Editing a nanobody against Lumazine-binding from Christiangramia, one variant at a time

The target is Lumazine-binding, a protein from Christiangramia (the sequence may be a single domain of it).

Target sequence: MKKIIFAAILLLNMTAFSQTEDSLNTPKKLVEDFFKAFHEQDTVKLKSFAVDGMKLQSVSTDTDGNTKITSEVFSKFIKGIASIPSEVPFKEELHEFKIEENGLLATVTTPYSFYYNGNFSHCGVNSFQLVKFDGEWKIVYLIDTRTKKDCN

Starting nanobody, numbered sequentially along the chain as shown: QVQLVESGGGSVQAGGSLRLSCAASGTTSDIVVMGWFRQAPGKEREGVAALDIRLESTYYADSVKGRFTVSLDNAKNTVYLQMNSLKPEDTALYYCAAAEWWFPFGYSPLFYDYWGQGTQVTVSA

Here is the predicted structure of the unmutated complex.
């Protein structure tokens, strides 16, 4: 009787592992896990999602209505996240995912709202470029838009 | 290539007001944030207020919220800090700073690319 119960427990554990591993290896899950690490200020985990030297850009409109692009190095962005006091809440709320996947390349587009210290800051759209390296998705490029217009 | 010049510092009694100015010159078209920092003797430089130029959003340290107001005059490339209800603990050297990349939580001086010379504010009891 004891041997049969032991075998049943092992079989249940194997099936759970398989389903969990499959759900963790998608472009969508990568972006979800990126923002989870962002909110936790887990800089080690944040770095793990991107290639070395990953580029960040942000698009906005100046006061004259002209489109402007600013750029930052990912390591400096990581240091910025780490500098937020732990008692200060912040949240990037993602509203939907649009995903295009073609072999080794994926794009993930996410409209978002950003909150800092309990207050609405801005909204926009994130655009991630992902590449698959040895079966693992990595961020190679991230650009967003930032605006206070037509946010909802 | 961006130069920042502060003015408007001085001495005032507690409860008084001062208005600081920061004039930006040079290649200012890529500046996305301007901020005010202060440093009292023997203390670290701390963020006071910031203005996101693109979003026109303002941010304040808790110690100055409701008393200080940051504003922008685009025509003059000038940022102002209106300081009301001044207290002796507001005594410090005040710096203007600017950056070409910004995130809404960046009160750290490490993320600002350009700095002014500072202007002294002294508040007597």
């Amino acid at each position: 009787m004891k041997k049969i119960i032991f075998a049943a427990i092992l079989l249940l554990n194997m099936t759970a592992f398989s389903q969990t591993e499959d759900s963790l290896n998608t472009p969508k899950k990568l972006v979800e896990d990126f923002f989870k690490a962002f909110h936790e200020q887990d800089t080690v985990k944040l770095k793990s999602f991107a290639v070395d030297g990953m580029k960040l850009q942000s698009v906005s409109t100046d006061t004259d209505g002209n489109t402007k692009i600013t750029s930052e190095v990912f390591s400096k962005f990581i240091k910025g996240i780490a500098s937020i006091p732990s008692e200060v809440p912040f949240k990037e709320e993602l509203h939907e995912f649009k995903i295009e996947e073609n072999g080794l390349l994926a794009t993930v587009t996410t409209p978002y709202s950003f909150y800092y210290n309990g207050n609405f800051s801005h909204c926009g759209v994130n655009s991630f470029q992902l590449v698959k390296f040895d079966g693992e998705w990595k961020i190679v490029y991230l650009i967003d838009t930032r605006t206070k217009k037509d946010c909802n | 290539q961006v130069q920042l010049v502060e003015s408007g510092g001085g001495s005032v009694q507690a409860g008084g007001s001062l208005r600081l100015s920061c004039a930006a010159s040079g290649t200012t078209s890529d500046i996305v944030v301007m901020g005010w920092f202060r440093q009292a003797p023997g203390k670290e430089r701390e963020g006071v207020a910031a203005l996101d130029i693109r979003l026109e959003s303002t941010y304040y340290a808790d110690s100055v919220k409701g008393r200080f107001t940051v504003s922008l005059d685009n025509a003059k490339n000038t940022v102002y800090l209106q300081m009301n209800s001044l207290k002796p603990e507001d005594t410090a050297l005040y710096y203007c700073a600017a950056a070409e990349w910004w995130f809404p939580f960046g009160y750290s001086p490490l993320f600002y690319d350009y700095w002014g010379q500072g202007t002294q504010v002294t508040v007597s009891a």

The structures and outcomes below are all computed: each says how a prediction model sees the interface, and none was measured in a lab.

Variant 1. The edits were R54K in CDR2 with E100I and L110F in CDR3, and together they were predicted to bind far worse. In the starting design, the binder's R54 lay against the target's S60, D62 and K68, while E100 and L110 only grazed T70 and K76. The model gave no trustworthy placement for the new side chains. Lysine keeps arginine's positive charge, so charge alone doesn't explain the drop, and the three edits can't be separated. The starting design remained the baseline.

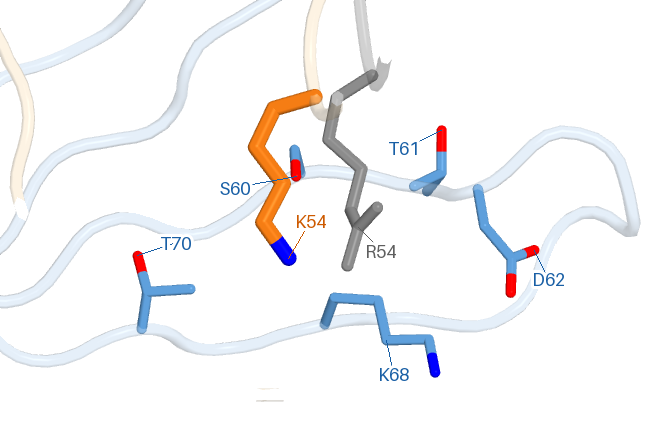
Close-up of R54K, with the old side chain in gray, the new one in orange and the target's S60, T61, D62, K68 and T70 in blue. The close-ups each come from a single predicted structure, whose polar contacts are dashed; the text follows the consensus of the predictions, so the two can differ.

Variant 2. Two CDR3 edits, F105L and F111Y, were made together, and the result was predicted to bind worse. The binder's F105 had been pressed among the target's G80, I81, I84, F114 and Y116, and F111 against K76, K79 and G80. The new contacts could not be read reliably. Leucine is smaller than phenylalanine and lacks its ring, so it probably offered less to the aromatic F114 and Y116. Neither edit was kept.

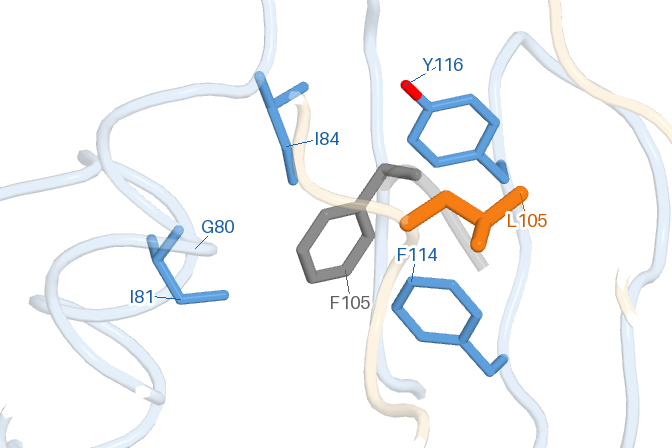
Close-up of F105L beside the target's G80, I81, I84, F114 and Y116.

Variant 3. This one paired S29V in CDR1 with L55I in CDR2, and was predicted to weaken binding greatly. S29 had no lasting contact with the target, whereas L55 sat against the target's H122, T147 and K148. The model was unsure where either new side chain went. Isoleucine is as greasy as leucine but branches closer to the backbone, so it may fill that spot less well. The baseline stayed as it was.

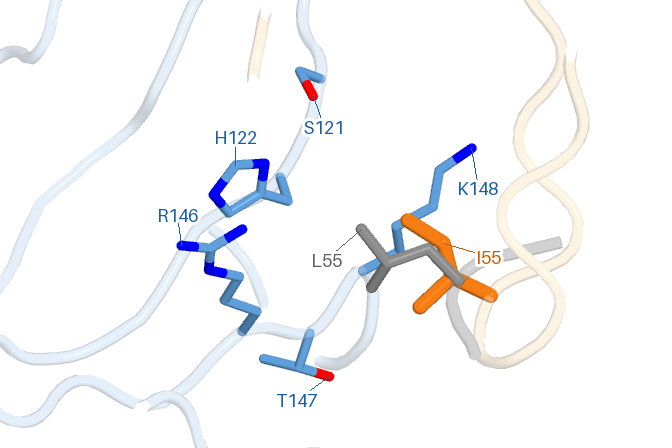
L55I, laid onto the earlier design's pose, near the target's S121, H122, R146, T147 and K148.

Variant 4. F103L and F111L, both in CDR3, left predicted binding about the same. The binder's F103 had touched the target's G80, and L103 leaned on F77 instead. At 111, leucine kept the contacts with K76 and G80 but lost K79. Both replacements are still hydrophobic, which may be why so little changed. With no gain to carry forward, the starting design stayed the baseline.

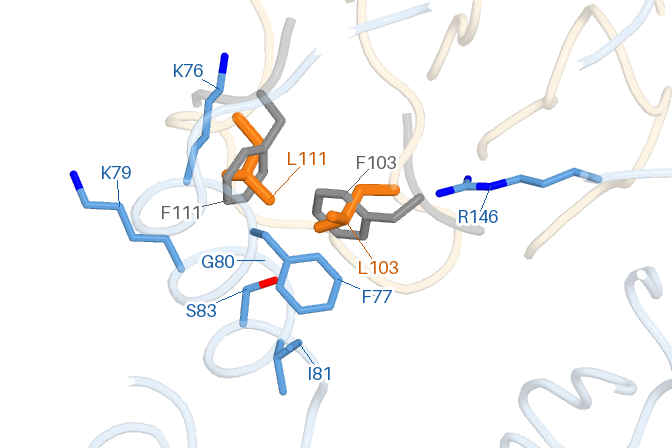
Close-up of F111L and F103L with the target's K76, F77, K79, G80, I81, S83 and R146.

Variant 5. R54Q and L55E in CDR2 joined E100H in CDR3, and the combination was predicted to bind far worse. R54 had reached the target's S60, D62 and K68, L55 had covered H122, T147 and K148, and E100 had only brushed T70. None of the new contacts could be placed with confidence. Glutamine is neutral, so it probably lost arginine's attraction to the acidic D62, though the other edits may have mattered as much. All three were dropped.

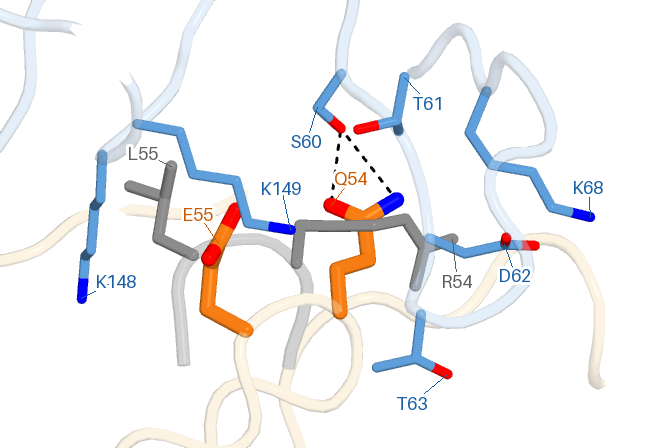
Close-up of R54Q and L55E with the target's S60, T61, D62, T63, K68, K148 and K149.

Variant 6. Two neighbors in CDR3 changed, W102A and F103Y, and the pair was predicted to bind better. A102 kept the hydrogen bond that W102's backbone had made to the target's R146, so that link did not need the large side chain. F103 had only lain against G80. Y103 touched F77 as well and hydrogen-bonded to E72 and to the backbone of F77, probably thanks to tyrosine's polar hydroxyl. Elsewhere, P104 gained Y116 while F105 lost F114. The edits were not tested apart, and both became part of the new baseline.

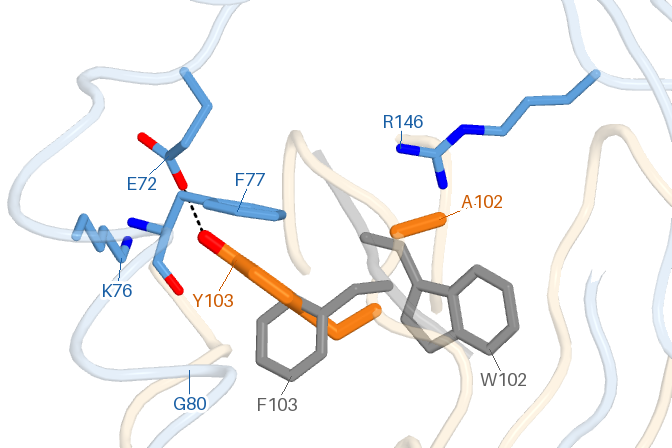
Close-up of F103Y and W102A with the target's E72, K76, F77, G80 and R146.

Variant 7. W101S and P104G, again in CDR3, were predicted to weaken binding greatly. The binder's W101 had spread over the target's L56, Q57, S58, T70, S71 and E72, and S101 kept only a hydrogen bond to E72. P104 had rested on F114 and Y116, while G104 made only marginal contacts. The whole pose shifted, and R54 left S60, D62 and K68 for R146. Two positive charges that close probably repel, which may be part of the loss. The baseline was unchanged.

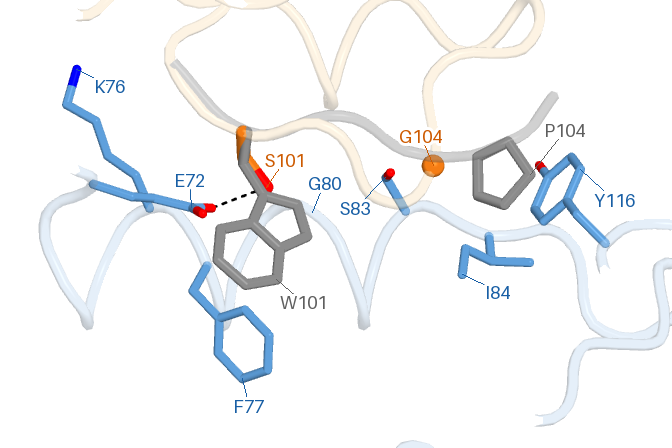
W101S and P104G, with the old binder laid onto the new pose, near the target's E72, K76, F77, G80, S83, I84 and Y116.

Variant 8. W101S was combined with L110S, also in CDR3, and the variant was predicted to bind worse. S101 hydrogen-bonded to the target's E72 and touched K76, in place of tryptophan's broad coverage. Residue 110 had only grazed K76 and now only grazed S83. Y103 gave up its bonds to E72 and the backbone of F77, and picked up one to E92 and a contact with R146. With gains and losses mixed, the contacts don't clearly explain the result. Neither edit was carried forward.

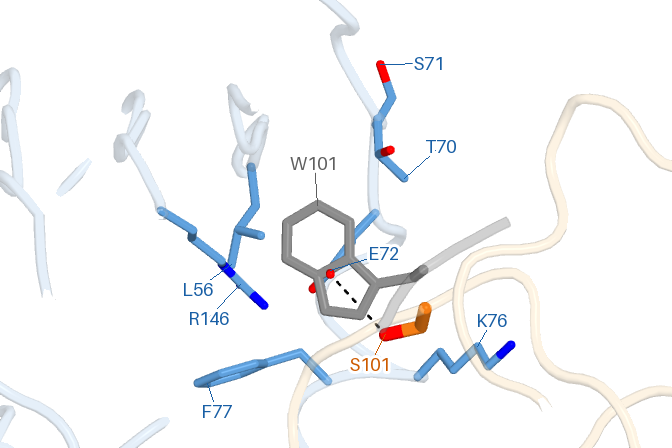
Close-up of W101S with the target's L56, T70, S71, E72, K76, F77 and R146.

Variant 9. F105S and L110T, both in CDR3, were predicted to make binding far worse. In the baseline, F105 sat against the target's G80, I84 and Y116, and L110 made slight contact with K76. The model could not settle where the replacements belonged. Serine is small and polar, so it likely gave up most of the hydrophobic contact that phenylalanine offered I84 and Y116. The baseline held.

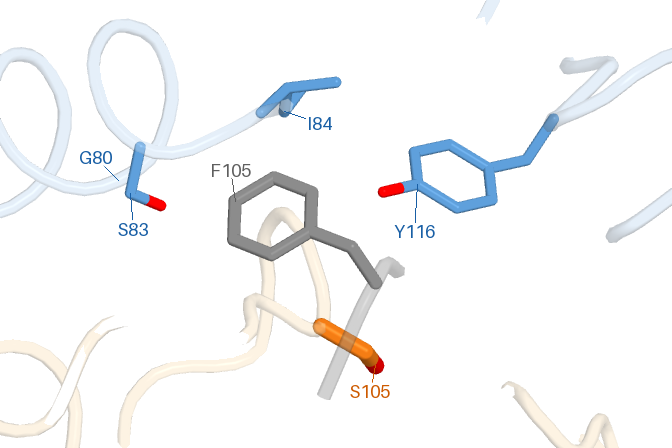
Close-up of F105S with the target's G80, S83, I84 and Y116.

Variant 10. R54Y in CDR2 was tried with P104G and F105Y in CDR3, and binding was predicted to be much worse. Y54 kept the target's D62 and K68 but lost S60. G104 kept only faint contacts, and Y105 traded G80, I84 and Y116 for a hydrogen bond to S121. Nearby, A102 lost its backbone bond to R146 and Y103 its bond to E72. Tyrosine's polar hydroxyl may suit the greasy surface around I84 less than plain phenylalanine does. None of the edits was kept.

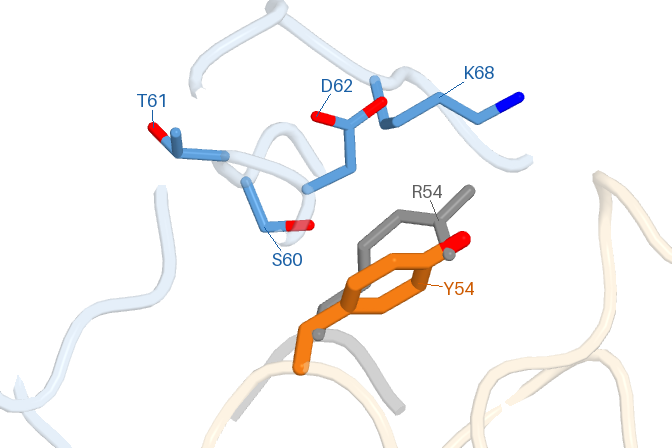
Close-up of R54Y with the target's S60, T61, D62 and K68.

Variant 11. L55I in CDR2 came with Y103T and S108N in CDR3, and the set was predicted to bind far worse. The baseline's L55 covered the target's H122, R146, T147 and K148, Y103 bonded to E72 and the backbone of F77, and S108 only skimmed S83. The variant's own contacts were too uncertain to read. Threonine has a hydroxyl but no ring, so it probably could not replace tyrosine's contact with F77. The baseline stood.

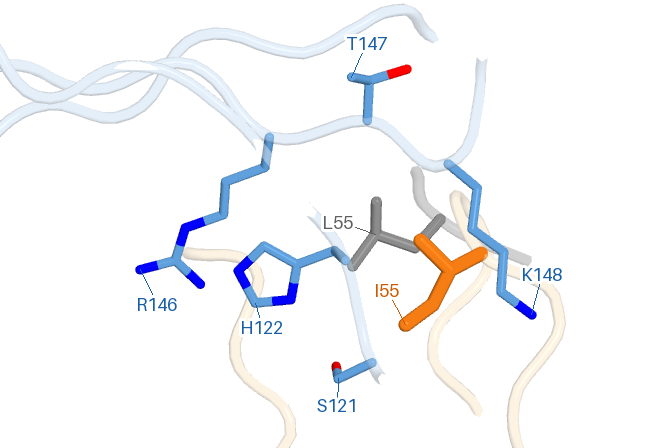
Close-up of L55I with the target's S121, H122, R146, T147 and K148.

Variant 12. V32L in CDR1, with R54D and Y59N in CDR2, was predicted to weaken binding greatly. Taken alone, some new contacts look attractive: D54 formed a salt bridge with the target's K68 and a hydrogen bond to S60, and L32 reached K68 as well as T70. N59 was as marginal as Y59 had been. But the pose shifted, and Y103 lost G80 and its bond to the backbone of F77, while P104 lost Y116. Local gains in charge pairing probably did not make up for that. The baseline did not change.

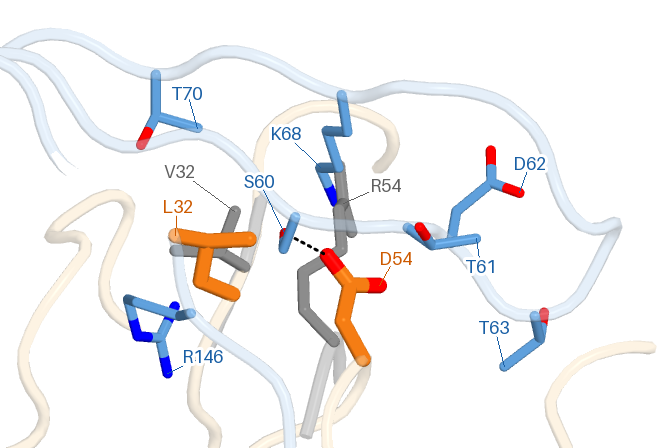
Close-up of R54D and V32L with the target's S60, T61, D62, T63, K68, T70 and R146.

Variant 13. L55G in CDR2 and F105L in CDR3 were predicted to bind far worse together. These edits trimmed two hydrophobic residues, one against the target's H122, R146, T147 and K148, the other against G80, I84 and Y116. No dependable contacts emerged for either. Glycine has no side chain, so it had nothing with which to cover the first patch. Both edits were set aside.

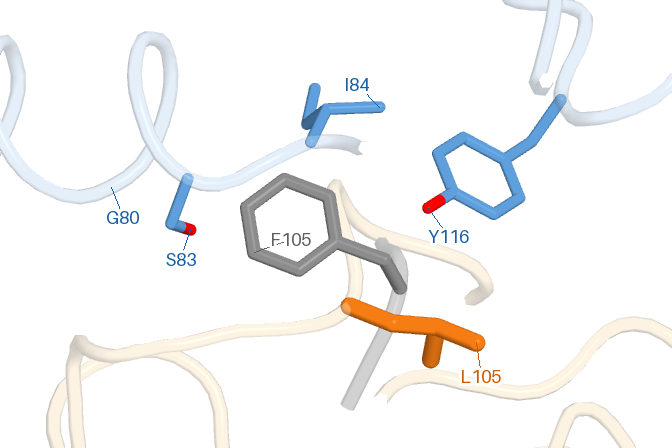
Close-up of F105L with the target's G80, S83, I84 and Y116.

Variant 14. Three CDR3 edits, A102R, S108V and D113N, were predicted to make binding far worse. R102 kept the backbone bond to the target's R146 and added a hydrogen bond to S121, but it also brought its positive charge close to R146. V108 grazed S83 much as S108 had. N113 lost the salt bridge that D113 had made with K76. Repulsion in one place and a lost attraction in the other probably both hurt, though their shares are unknown. The baseline was kept.

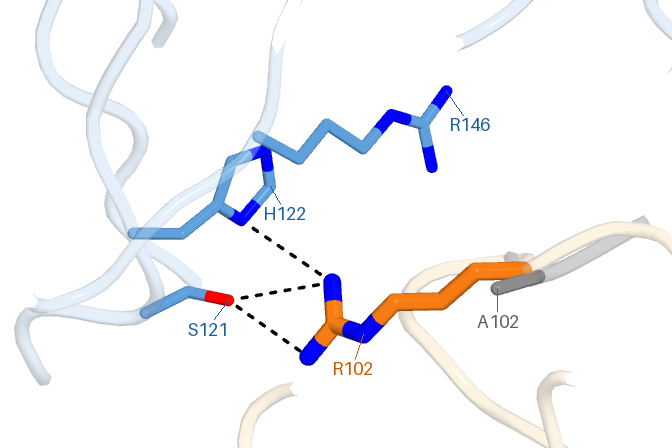
Close-up of A102R with the target's S121, H122 and R146.

Variant 15. L55N in CDR2 and F111N in CDR3 were predicted to bind much worse. L55 had rested on the target's H122, R146, T147 and K148, and F111 on K79, G80 and S83. The model offered no firm position for either asparagine. Asparagine is polar, so both sites likely lost hydrophobic contact. The baseline carried on unaltered.

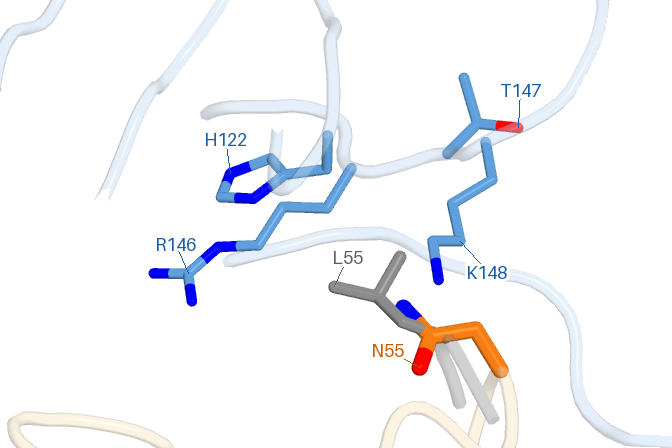
L55N, laid onto the earlier design's pose, near the target's H122, R146, T147 and K148.

Variant 16. E100R, F105Y and F111L, all in CDR3, were predicted to weaken binding greatly. E100 had barely met the target's T70 and S71, F105 had held G80, I84 and Y116, and F111 had held K79, G80 and S83. The new contacts were unreadable. F111L had made little difference in variant 4, so it is not the obvious culprit, but nothing here isolates the cause. None of the three was adopted.

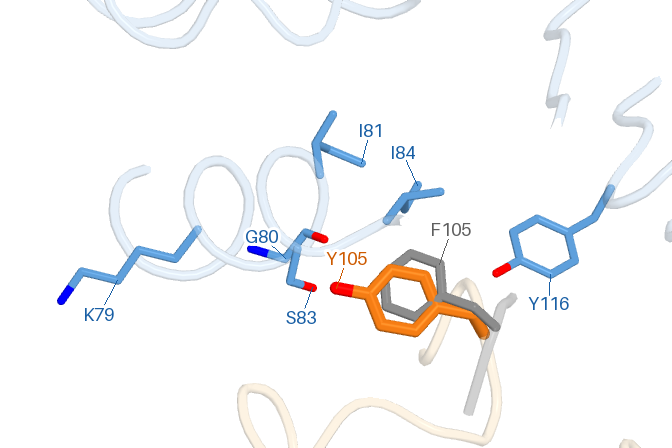
F105Y, laid onto the earlier design's pose, near the target's K79, G80, I81, S83, I84 and Y116.

Variant 17. L55F in CDR2 and Y103K in CDR3 were predicted to bind far worse. L55 had covered the target's H122, R146, T147 and K148, while Y103 had bonded to E72 and the backbone of F77 and lain against F77 and G80. The replacements had no reliable placement. Lysine could in principle attract the acidic E72, but it has no ring to set against F77, which may have cost more. The baseline was left alone.

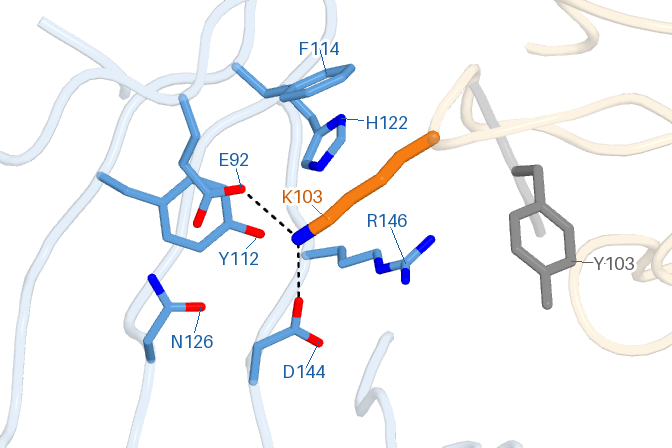
Close-up of Y103K with the target's E92, Y112, F114, H122, N126, D144 and R146.

Variant 18. W101S and P104G returned, now with S108A, all in CDR3, and the trio was predicted to bind better. S101 again hydrogen-bonded to the target's E72, and G104 had no lasting contact. A108 settled against I84, where S108 had only skimmed S83; a small, nonpolar side chain probably suits that greasy neighbor. The pose shifted: S57 bonded to the backbone of S121, and Y59 lay against Y116 and S121, while R54 lost S60 and D62. Variant 7 had the same first two edits, so adding S108A is what separates the two predictions. All three edits were carried forward.

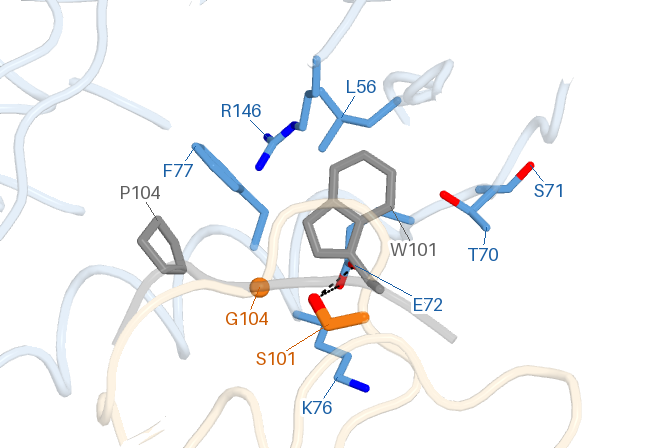
Close-up of W101S and P104G with the target's L56, T70, S71, E72, K76, F77 and R146.

Variant 18 is the overall best. It carries W101S, W102A, F103Y, P104G and S108A, and is predicted to bind far better than the starting design, with moderate confidence in its interface.

Final nanobody: QVQLVESGGGSVQAGGSLRLSCAASGTTSDIVVMGWFRQAPGKEREGVAALDIRLESTYYADSVKGRFTVSLDNAKNTVYLQMNSLKPEDTALYYCAAAESAYGFGYAPLFYDYWGQGTQVTVSA

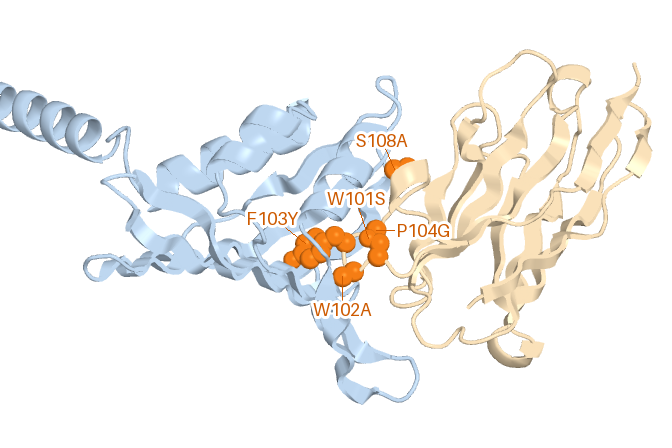
The whole final complex, with the target in pale blue, the binder in pale orange and the side chains that differ from the start as orange spheres.

What the predictions favor against this target is a mostly hydrophobic CDR3 surface with a few well-placed polar groups. Position 105 calls for phenylalanine, set against I84, F114 and Y116; leucine, serine and tyrosine all appeared in variants predicted to be worse. Position 111 favors a hydrophobic side chain near F77, G80 and I81, with leucine a possible but unsettled substitute. Position 103 favors tyrosine, whose ring and hydroxyl can serve F77 and E72, although it arrived together with W102A. Position 108 favors alanine beside I84, at least alongside S101 and G104. Those two are worth using only with A108, since without it they were predicted to do far worse.

In CDR2, leucine at 55 is favored against H122, R146, T147 and K148. Isoleucine, phenylalanine, glycine, asparagine and glutamate all came in losing combinations, though never alone. Tyrosine at 59 is worth keeping for Y116 and S121. Arginine at 54 is the safer choice, as every replacement accompanied a worse prediction, but its own role is uncertain because the final design lost some of its contacts. Aspartate at 113 pairs with K76 and should stay acidic.

The things to avoid are added positive charge near R146, polar side chains in the greasy patches around I84 and Y116, and trust in a single new salt bridge if the rest of the pose moves to make it.